Interviewer: The target is a PAS domain-containing protein from Nitrosomonas sp., with this sequence: MNSAPMEASNTAPIEFKPIANEAFAVMIVSEQGLIYDCSEKGASLLGWMQHDLIGRSVAEVIPKLASITLLKQGRANAYLRFLSRIGHHFELIGKNDMRTTGEIFFSDVQQEGVHYLLLTIQLN

The starting design is a 66-residue minibinder: MSSSSSERAAFIAYLADAIAAEIAEHPEEEDEFFVDDDARRFFARFLSEEEFEELRRLVRRRLRRR

Predicted structure:
Amino acid sequence: MNSAPMEASNTAPIEFKPIANEAFAVMIVSEQGLIYDCSEKGASLLGWMQHDLIGRSVAEVIPKLASITLLKQGRANAYLRFLSRIGHHFELIGKNDMRTTGEIFFSDVQQEGVHYLLLTIQLN
Amino acid sequence: MSSSSSERAAFIAYLADAIAAEIAEHPEEEDEFFVDDDARRFFARFLSEEEFEELRRLVRRRLRRR
């Protein structure tokens, strides 16, 4: 079954309440690790244009995710959720290989039976 | 100063609490920590093998109290 492209362009901000509306990015990532959507403000904070991120591998922005199974049985990988809980700082790669760090909060969302990884990235 | 053994034990208990909290509703997810290579390599950077097995044991104990 093919999922229709997500037409919802209102993925940011999500109902998740980040700390103080500080610098953060919101991304929706497919099970295969492709960036399906990203907030325009979030892409800019990472030095990317939003349209340049869509369709790219999330591992180009967050290298640690390159080898990790992102979703298991429709749920965000428990190891990733644990890293969020303990405040792990991920390396983040901006456009032109600018490097910074941030905390990432992992959850999952579903649309028409298809599960996606939802990332909220809090920049330091 | 407290024993470093006491500080290590508290740290392992903290990790066990964090893992158990994330997987309480789906206990089978413990394999994503104790079988999966990425998680094992992560813990190996700061836990001994004995401490890792203790962590596994503590997580299982916490999940059994449900």

Where do they meet?

Designer: Around a helical stretch of the target, where Ala78, Tyr79, Phe82, Leu83 and Ile86 form a largely hydrophobic patch. The target's Lys72, Arg75, Arg81 and Arg85 add positive charge, and its Ser67 offers hydrogen bonds. All structures and outcomes here are computed predictions, untested by experiment.

Interviewer: What happens with A21E+E32K+F42Y+R45L?

Designer: It ranks far lower than the starting design, and no reliable pose emerges. The binder's Glu32 lay against target Lys72 and Ala78, so lysine there may be repelled. Tyrosine adds a hydroxyl where binder Phe42 met target Tyr79 and Leu83. Binder positions 21 and 45 had little or no contact, but no substitution can be singled out.

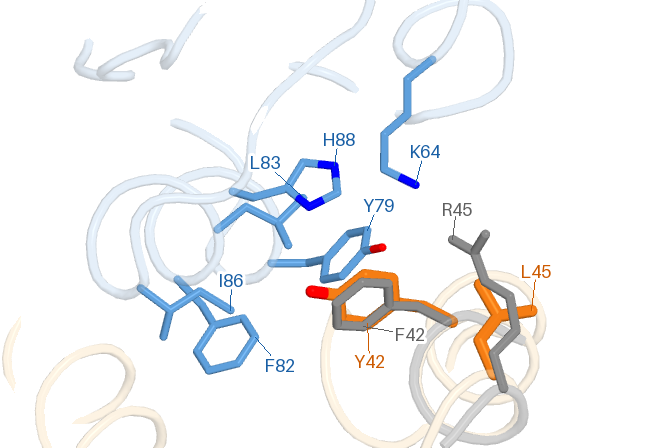
F42Y and R45L overlaid on the earlier pose near target Tyr79, Phe82 and Leu83, with old side chains gray, new ones orange and target residues blue. The close-ups each come from a single predicted structure, whose polar contacts are dashed; the description keeps to bonds found in a majority of the models.

Interviewer: And A39V?

Designer: It is superior by the score and becomes the running best. Like alanine, valine in the binder's third helix rests on target Tyr79, and its extra methyl groups probably fill the space better. Binder Asp38 now reaches Tyr79 and binder Phe42 reaches target Phe82, although hydrogen bonds to target Ser67 and Ala78 disappear.

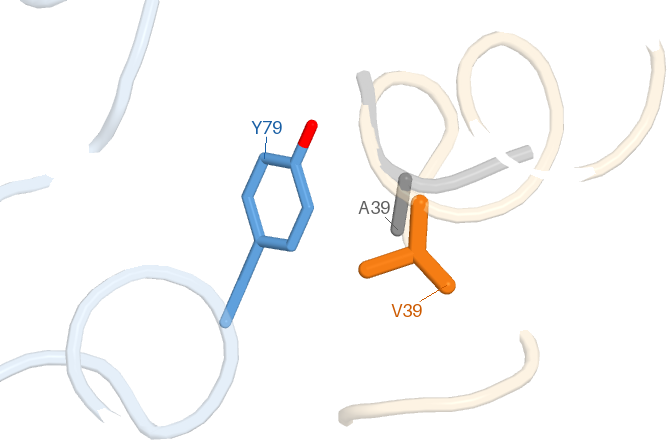
A39V beside target Tyr79.

Interviewer: How does Y14F+L15F+D38N+R40K fare?

Designer: The calculation favors it, so all four carry forward. Binder positions 14 and 15 still meet target Ile86 and Phe82 respectively, now through phenylalanines suited to that nonpolar surface. Binder Asn38 keeps the Tyr79 contact and adds a hydrogen bond to the target's Ser67 backbone, which its amide can donate. Binder position 40 stays off the interface. The credit belongs to the group.

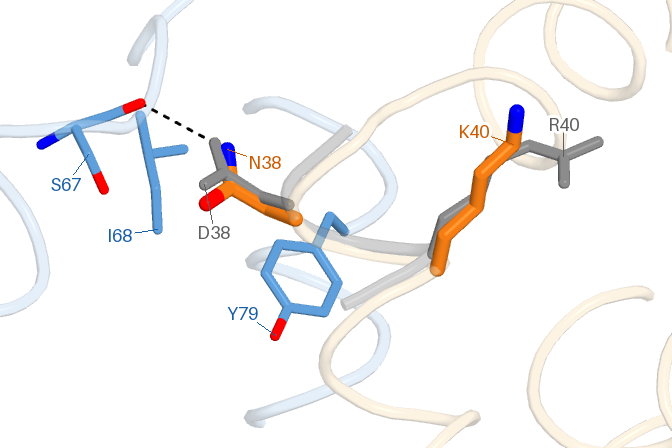
D38N and R40K, with target Ser67, Ile68 and Tyr79.

Interviewer: What about F14V+I23E+E32D?

Designer: The set is predicted to be very damaging, leaving no dependable pose. Valine may be too short to replace binder Phe14 against target Ile86. Binder Ile23 only grazed target Ala78 and Arg81, but a charge there could disturb the binder's own packing. Binder Glu32 had just a marginal contact with target Lys72.

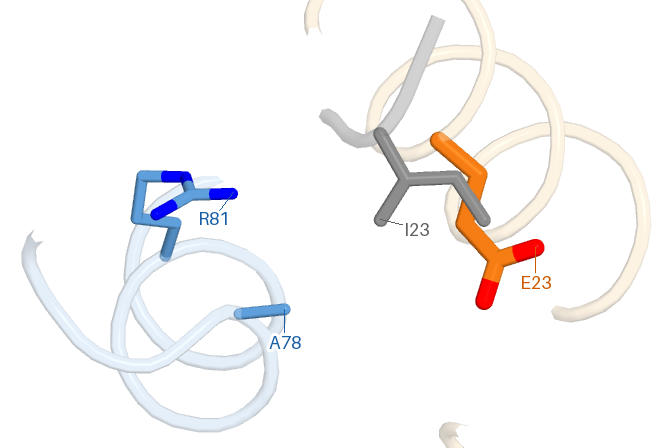
I23E near target Ala78 and Arg81.

Interviewer: Where does E22T+H26F+E32Q land?

Designer: Far below the running best, with its placement uncertain. Binder Glu22 formed salt bridges with target Arg81 and Arg85, and binder His26 hydrogen-bonded to target Arg75. Threonine lacks the charge and phenylalanine the polar atoms, while glutamine removes another acid near target Lys72. Together they plausibly match this basic surface less well.

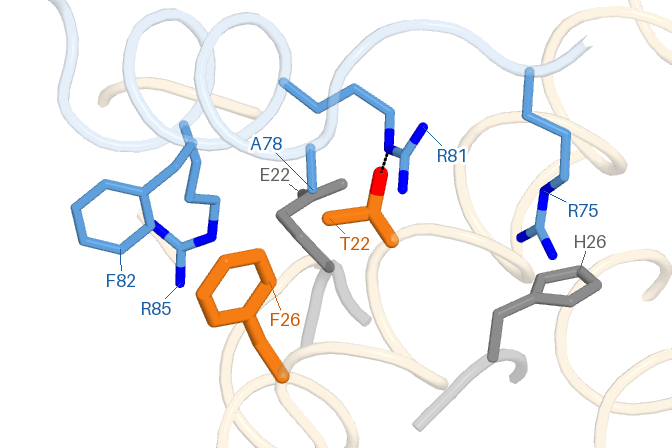
E22T and H26F among target Arg75, Arg81 and Arg85.

Interviewer: And E22T+H26E+E29M?

Designer: It is inferior by the score. Binder Thr22 touches target Ala78, Arg81 and Phe82 and hydrogen-bonds to Arg81 and Arg85, but the salt bridges are gone. Binder Met29 merely brushes Ala78, where glutamate paired with target Arg75 and Arg81. Binder Glu26 takes over that pairing, and binder Glu32 gains one with target Lys72, apparently without making up the loss.

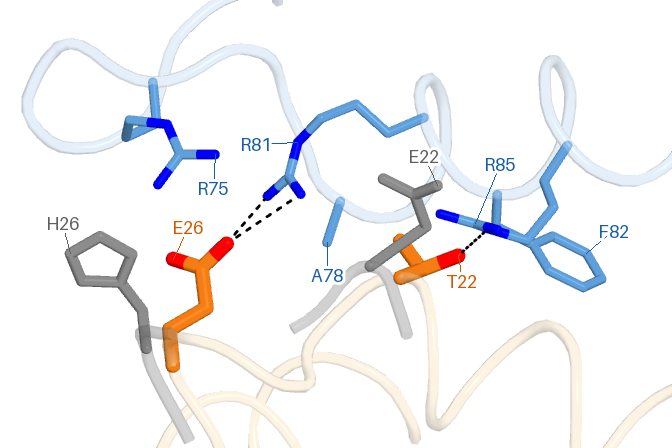
E22T and H26E with target Arg75, Ala78, Arg81 and Arg85.

Interviewer: What does E22K do alone?

Designer: It is predicted to be severely harmful, and the binder has no convincing pose. A positive side chain replaces the acid that paired with target Arg81 and Arg85, so attraction probably turns into repulsion. This step isolates binder position 22 as sensitive.

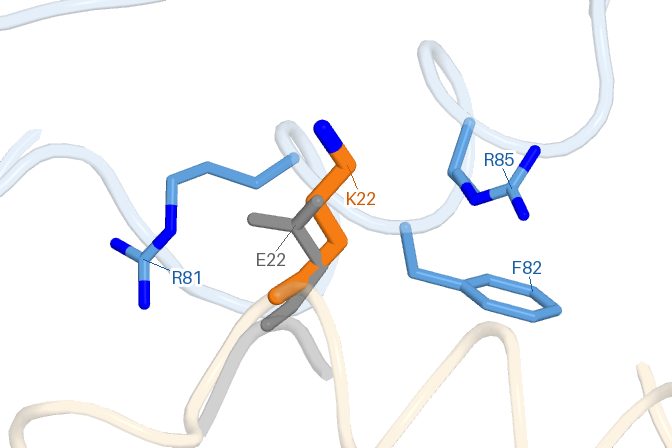
E22K beside target Arg81, Phe82 and Arg85.

Interviewer: How about F33L+F42K+F43A?

Designer: The calculation strongly disfavors it, and the pose changes. The binder's three phenylalanines together covered target Ala78, Tyr79, Phe82 and Leu83. Now binder Leu33 reaches only Phe82, Ala43 meets target Ile86, and Lys42 hydrogen-bonds to target His89. Losing so much aromatic surface likely undoes the original fit.

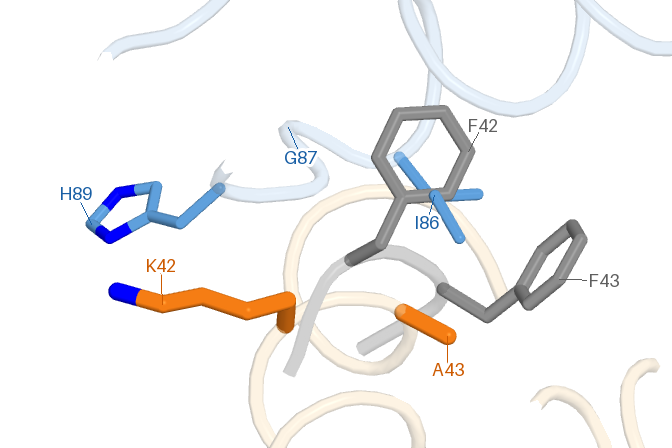
F42K and F43A near target Ile86 and His89, with the old binder overlaid on the new pose.

Interviewer: And the substitution A18K?

Designer: That ranks lower. Binder Ala18 sat against target Phe82 and Arg85. Lysine keeps both and reaches target Ile86, but binder Phe14 loses its own contact with Ile86. Crowding, or a positive charge beside Arg85, could be the cost.

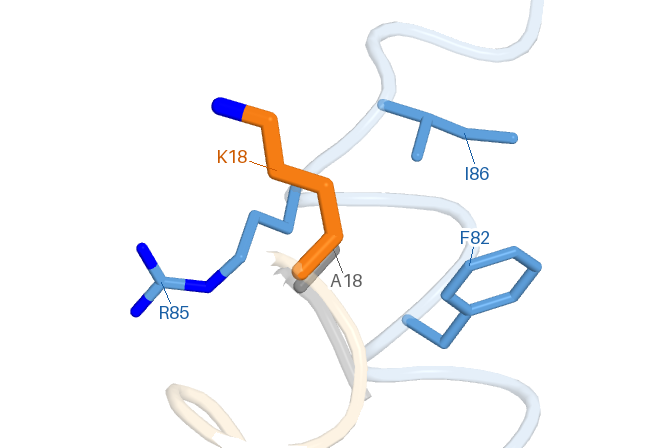
A18K against target Phe82, Arg85 and Ile86.

Interviewer: What comes of A18Q+A21Q+E22Y?

Designer: It is far inferior by the score, with no trustworthy pose. Both binder alanines lay against target Arg85, where glutamines need more room, and tyrosine cannot reproduce binder Glu22's salt bridges. Either bulk or lost charge might be responsible.

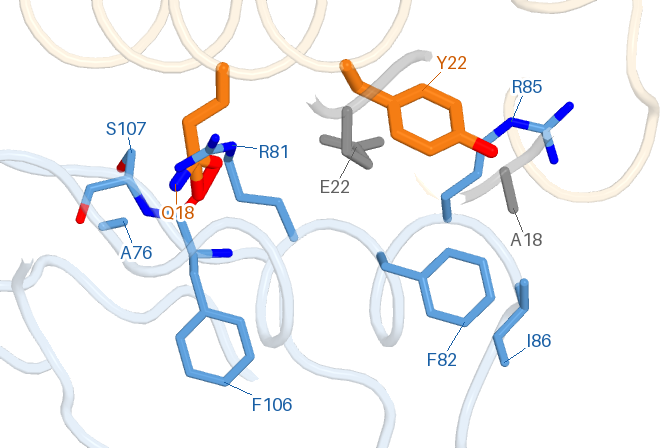
E22Y and A18Q near target Arg81, Phe82 and Arg85.

Interviewer: What about V35A?

Designer: It is predicted to be helpful and joins the running best. Neither side chain at this spot in the binder's second helix touches the target consistently, though binder Glu32 now settles against target Lys72. Alanine suits helices better than valine, so the effect may be indirect.

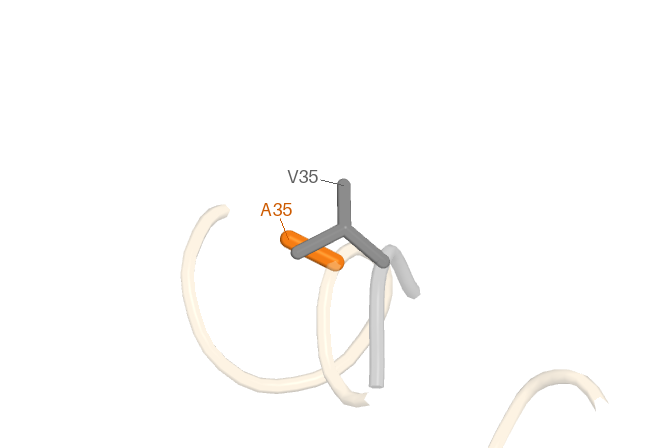
V35A, with no target residue close enough to draw.

Interviewer: And E25R+E32D+R45Q?

Designer: This step ranks higher, and all three are kept. Binder Asp32 retains the contact with target Lys72 and adds a salt bridge, perhaps because the shorter acid is better placed. Binder positions 25 and 45 make no lasting target contact before or after, yet may contribute. E32D also appeared in a heavily disfavored set, so its companions or background evidently matter.

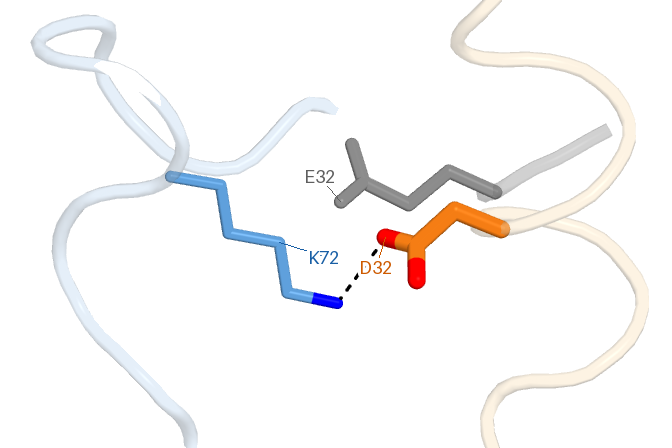
E32D beside target Lys72.

Interviewer: How does I23L+F33V+N38S+F43I compare?

Designer: It is heavily disfavored, and the pose is unresolved. Smaller aliphatic groups replace the binder's Phe33 and Phe43 rings, both of which met target Phe82. Serine may not reach target Ser67 and Tyr79 as binder Asn38 did. Binder Ile23 was peripheral. Thinner packing is a reasonable inference, though the substitutions cannot be separated.

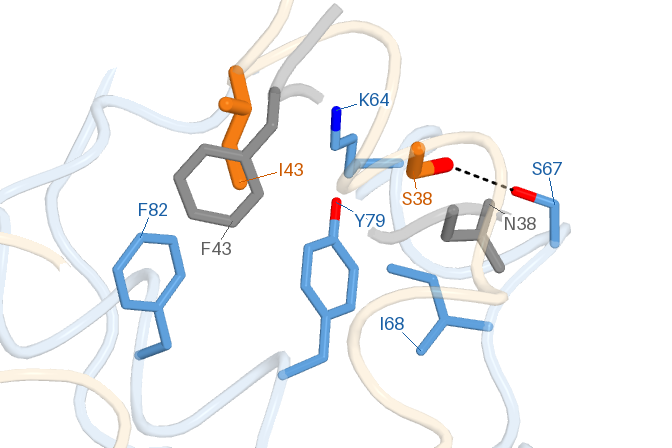
N38S and F43I with target Ser67, Tyr79 and Phe82.

Interviewer: What is the result for I19M?

Designer: It ranks much lower. Both side chains in the binder's first helix touch target Phe82, so the contacts do not explain it. Branched isoleucine may hold a shape that flexible methionine cannot.

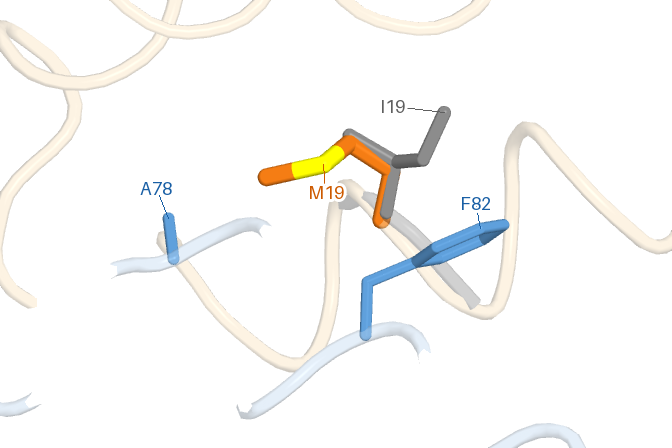
I19M near target Ala78 and Phe82.

Interviewer: And E50D?

Designer: It is predicted to be harmless, ranking about level, and is not carried forward. This position in the binder's fourth helix keeps its charge and has no regular target contact either way.

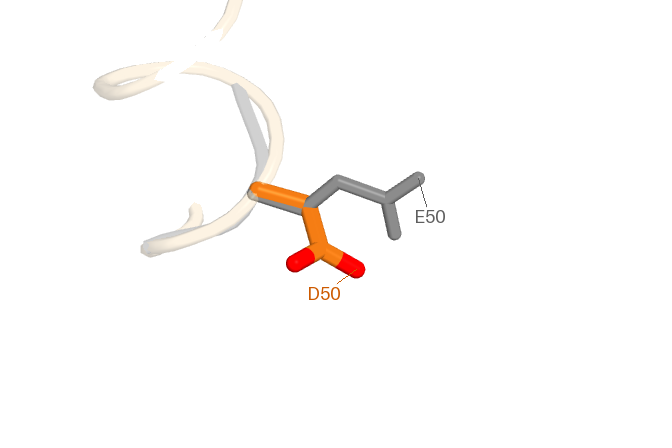
E50D with the old binder overlaid on the new pose and no target residue close enough to draw.

Interviewer: What about A18E+I19F+E22M+N38L?

Designer: The combination is predicted to be highly damaging, with no credible pose. It enlarges binder positions 18 and 19 against target Phe82, removes binder Glu22's salt bridges, and gives up the binder Asn38 amide that hydrogen-bonded to target Ser67. Any of these could contribute.

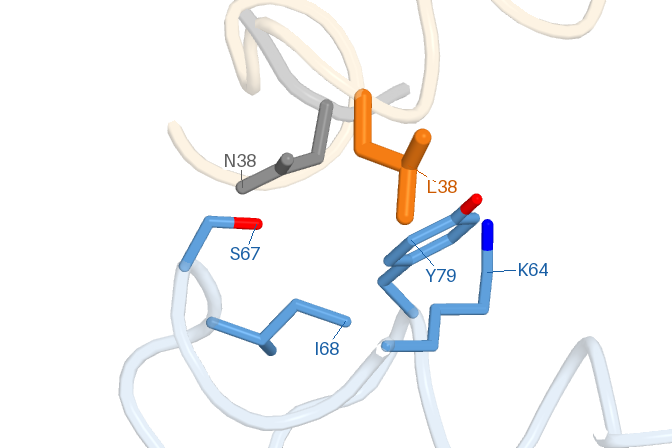
N38L overlaid on the earlier pose near target Ser67, Ile68 and Tyr79.

Interviewer: Which design is best overall?

Designer: The one carrying Y14F+L15F+E25R+E32D+V35A+D38N+A39V+R40K+R45Q. It ranks far higher than the start, and its interface is predicted with confidence. Its sequence is: MSSSSSERAAFIAFFADAIAAEIARHPEEEDDFFADDNVKRFFAQFLSEEEFEELRRLVRRRLRRR

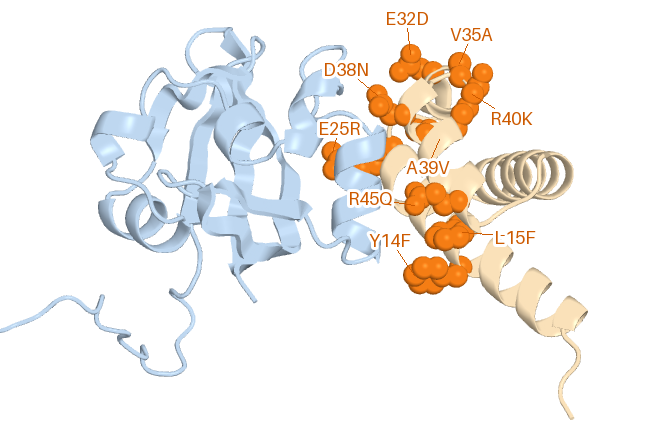
The final complex, with the target pale blue, the binder pale orange and side chains that differ from the start as orange spheres.

Interviewer: So what does this target want from a binder?

Designer: The predictions favor a close hydrophobic fit around target Tyr79, Phe82 and Ile86. The binder supplies it through phenylalanines at 14, 15, 33, 42 and 43, isoleucine at 19, valine at 39 and a small alanine at 18.

Around that core, they favor acids facing the target's positive charges: binder Glu22 with Arg81 and Arg85, Glu28 with Arg75, Glu29 with Arg75 and Arg81, and Asp32 and Asp36 with Lys72. Binder His26 and Asn38 add hydrogen bonds to target Arg75 and Ser67 respectively.

Single substitutions argue most directly for valine over alanine at binder position 39 and alanine over valine at 35, and against lysine at 18 or 22 and methionine at 19. Evidence from combined substitutions also suggests avoiding smaller replacements for the phenylalanines and the loss of acids facing the target's arginines.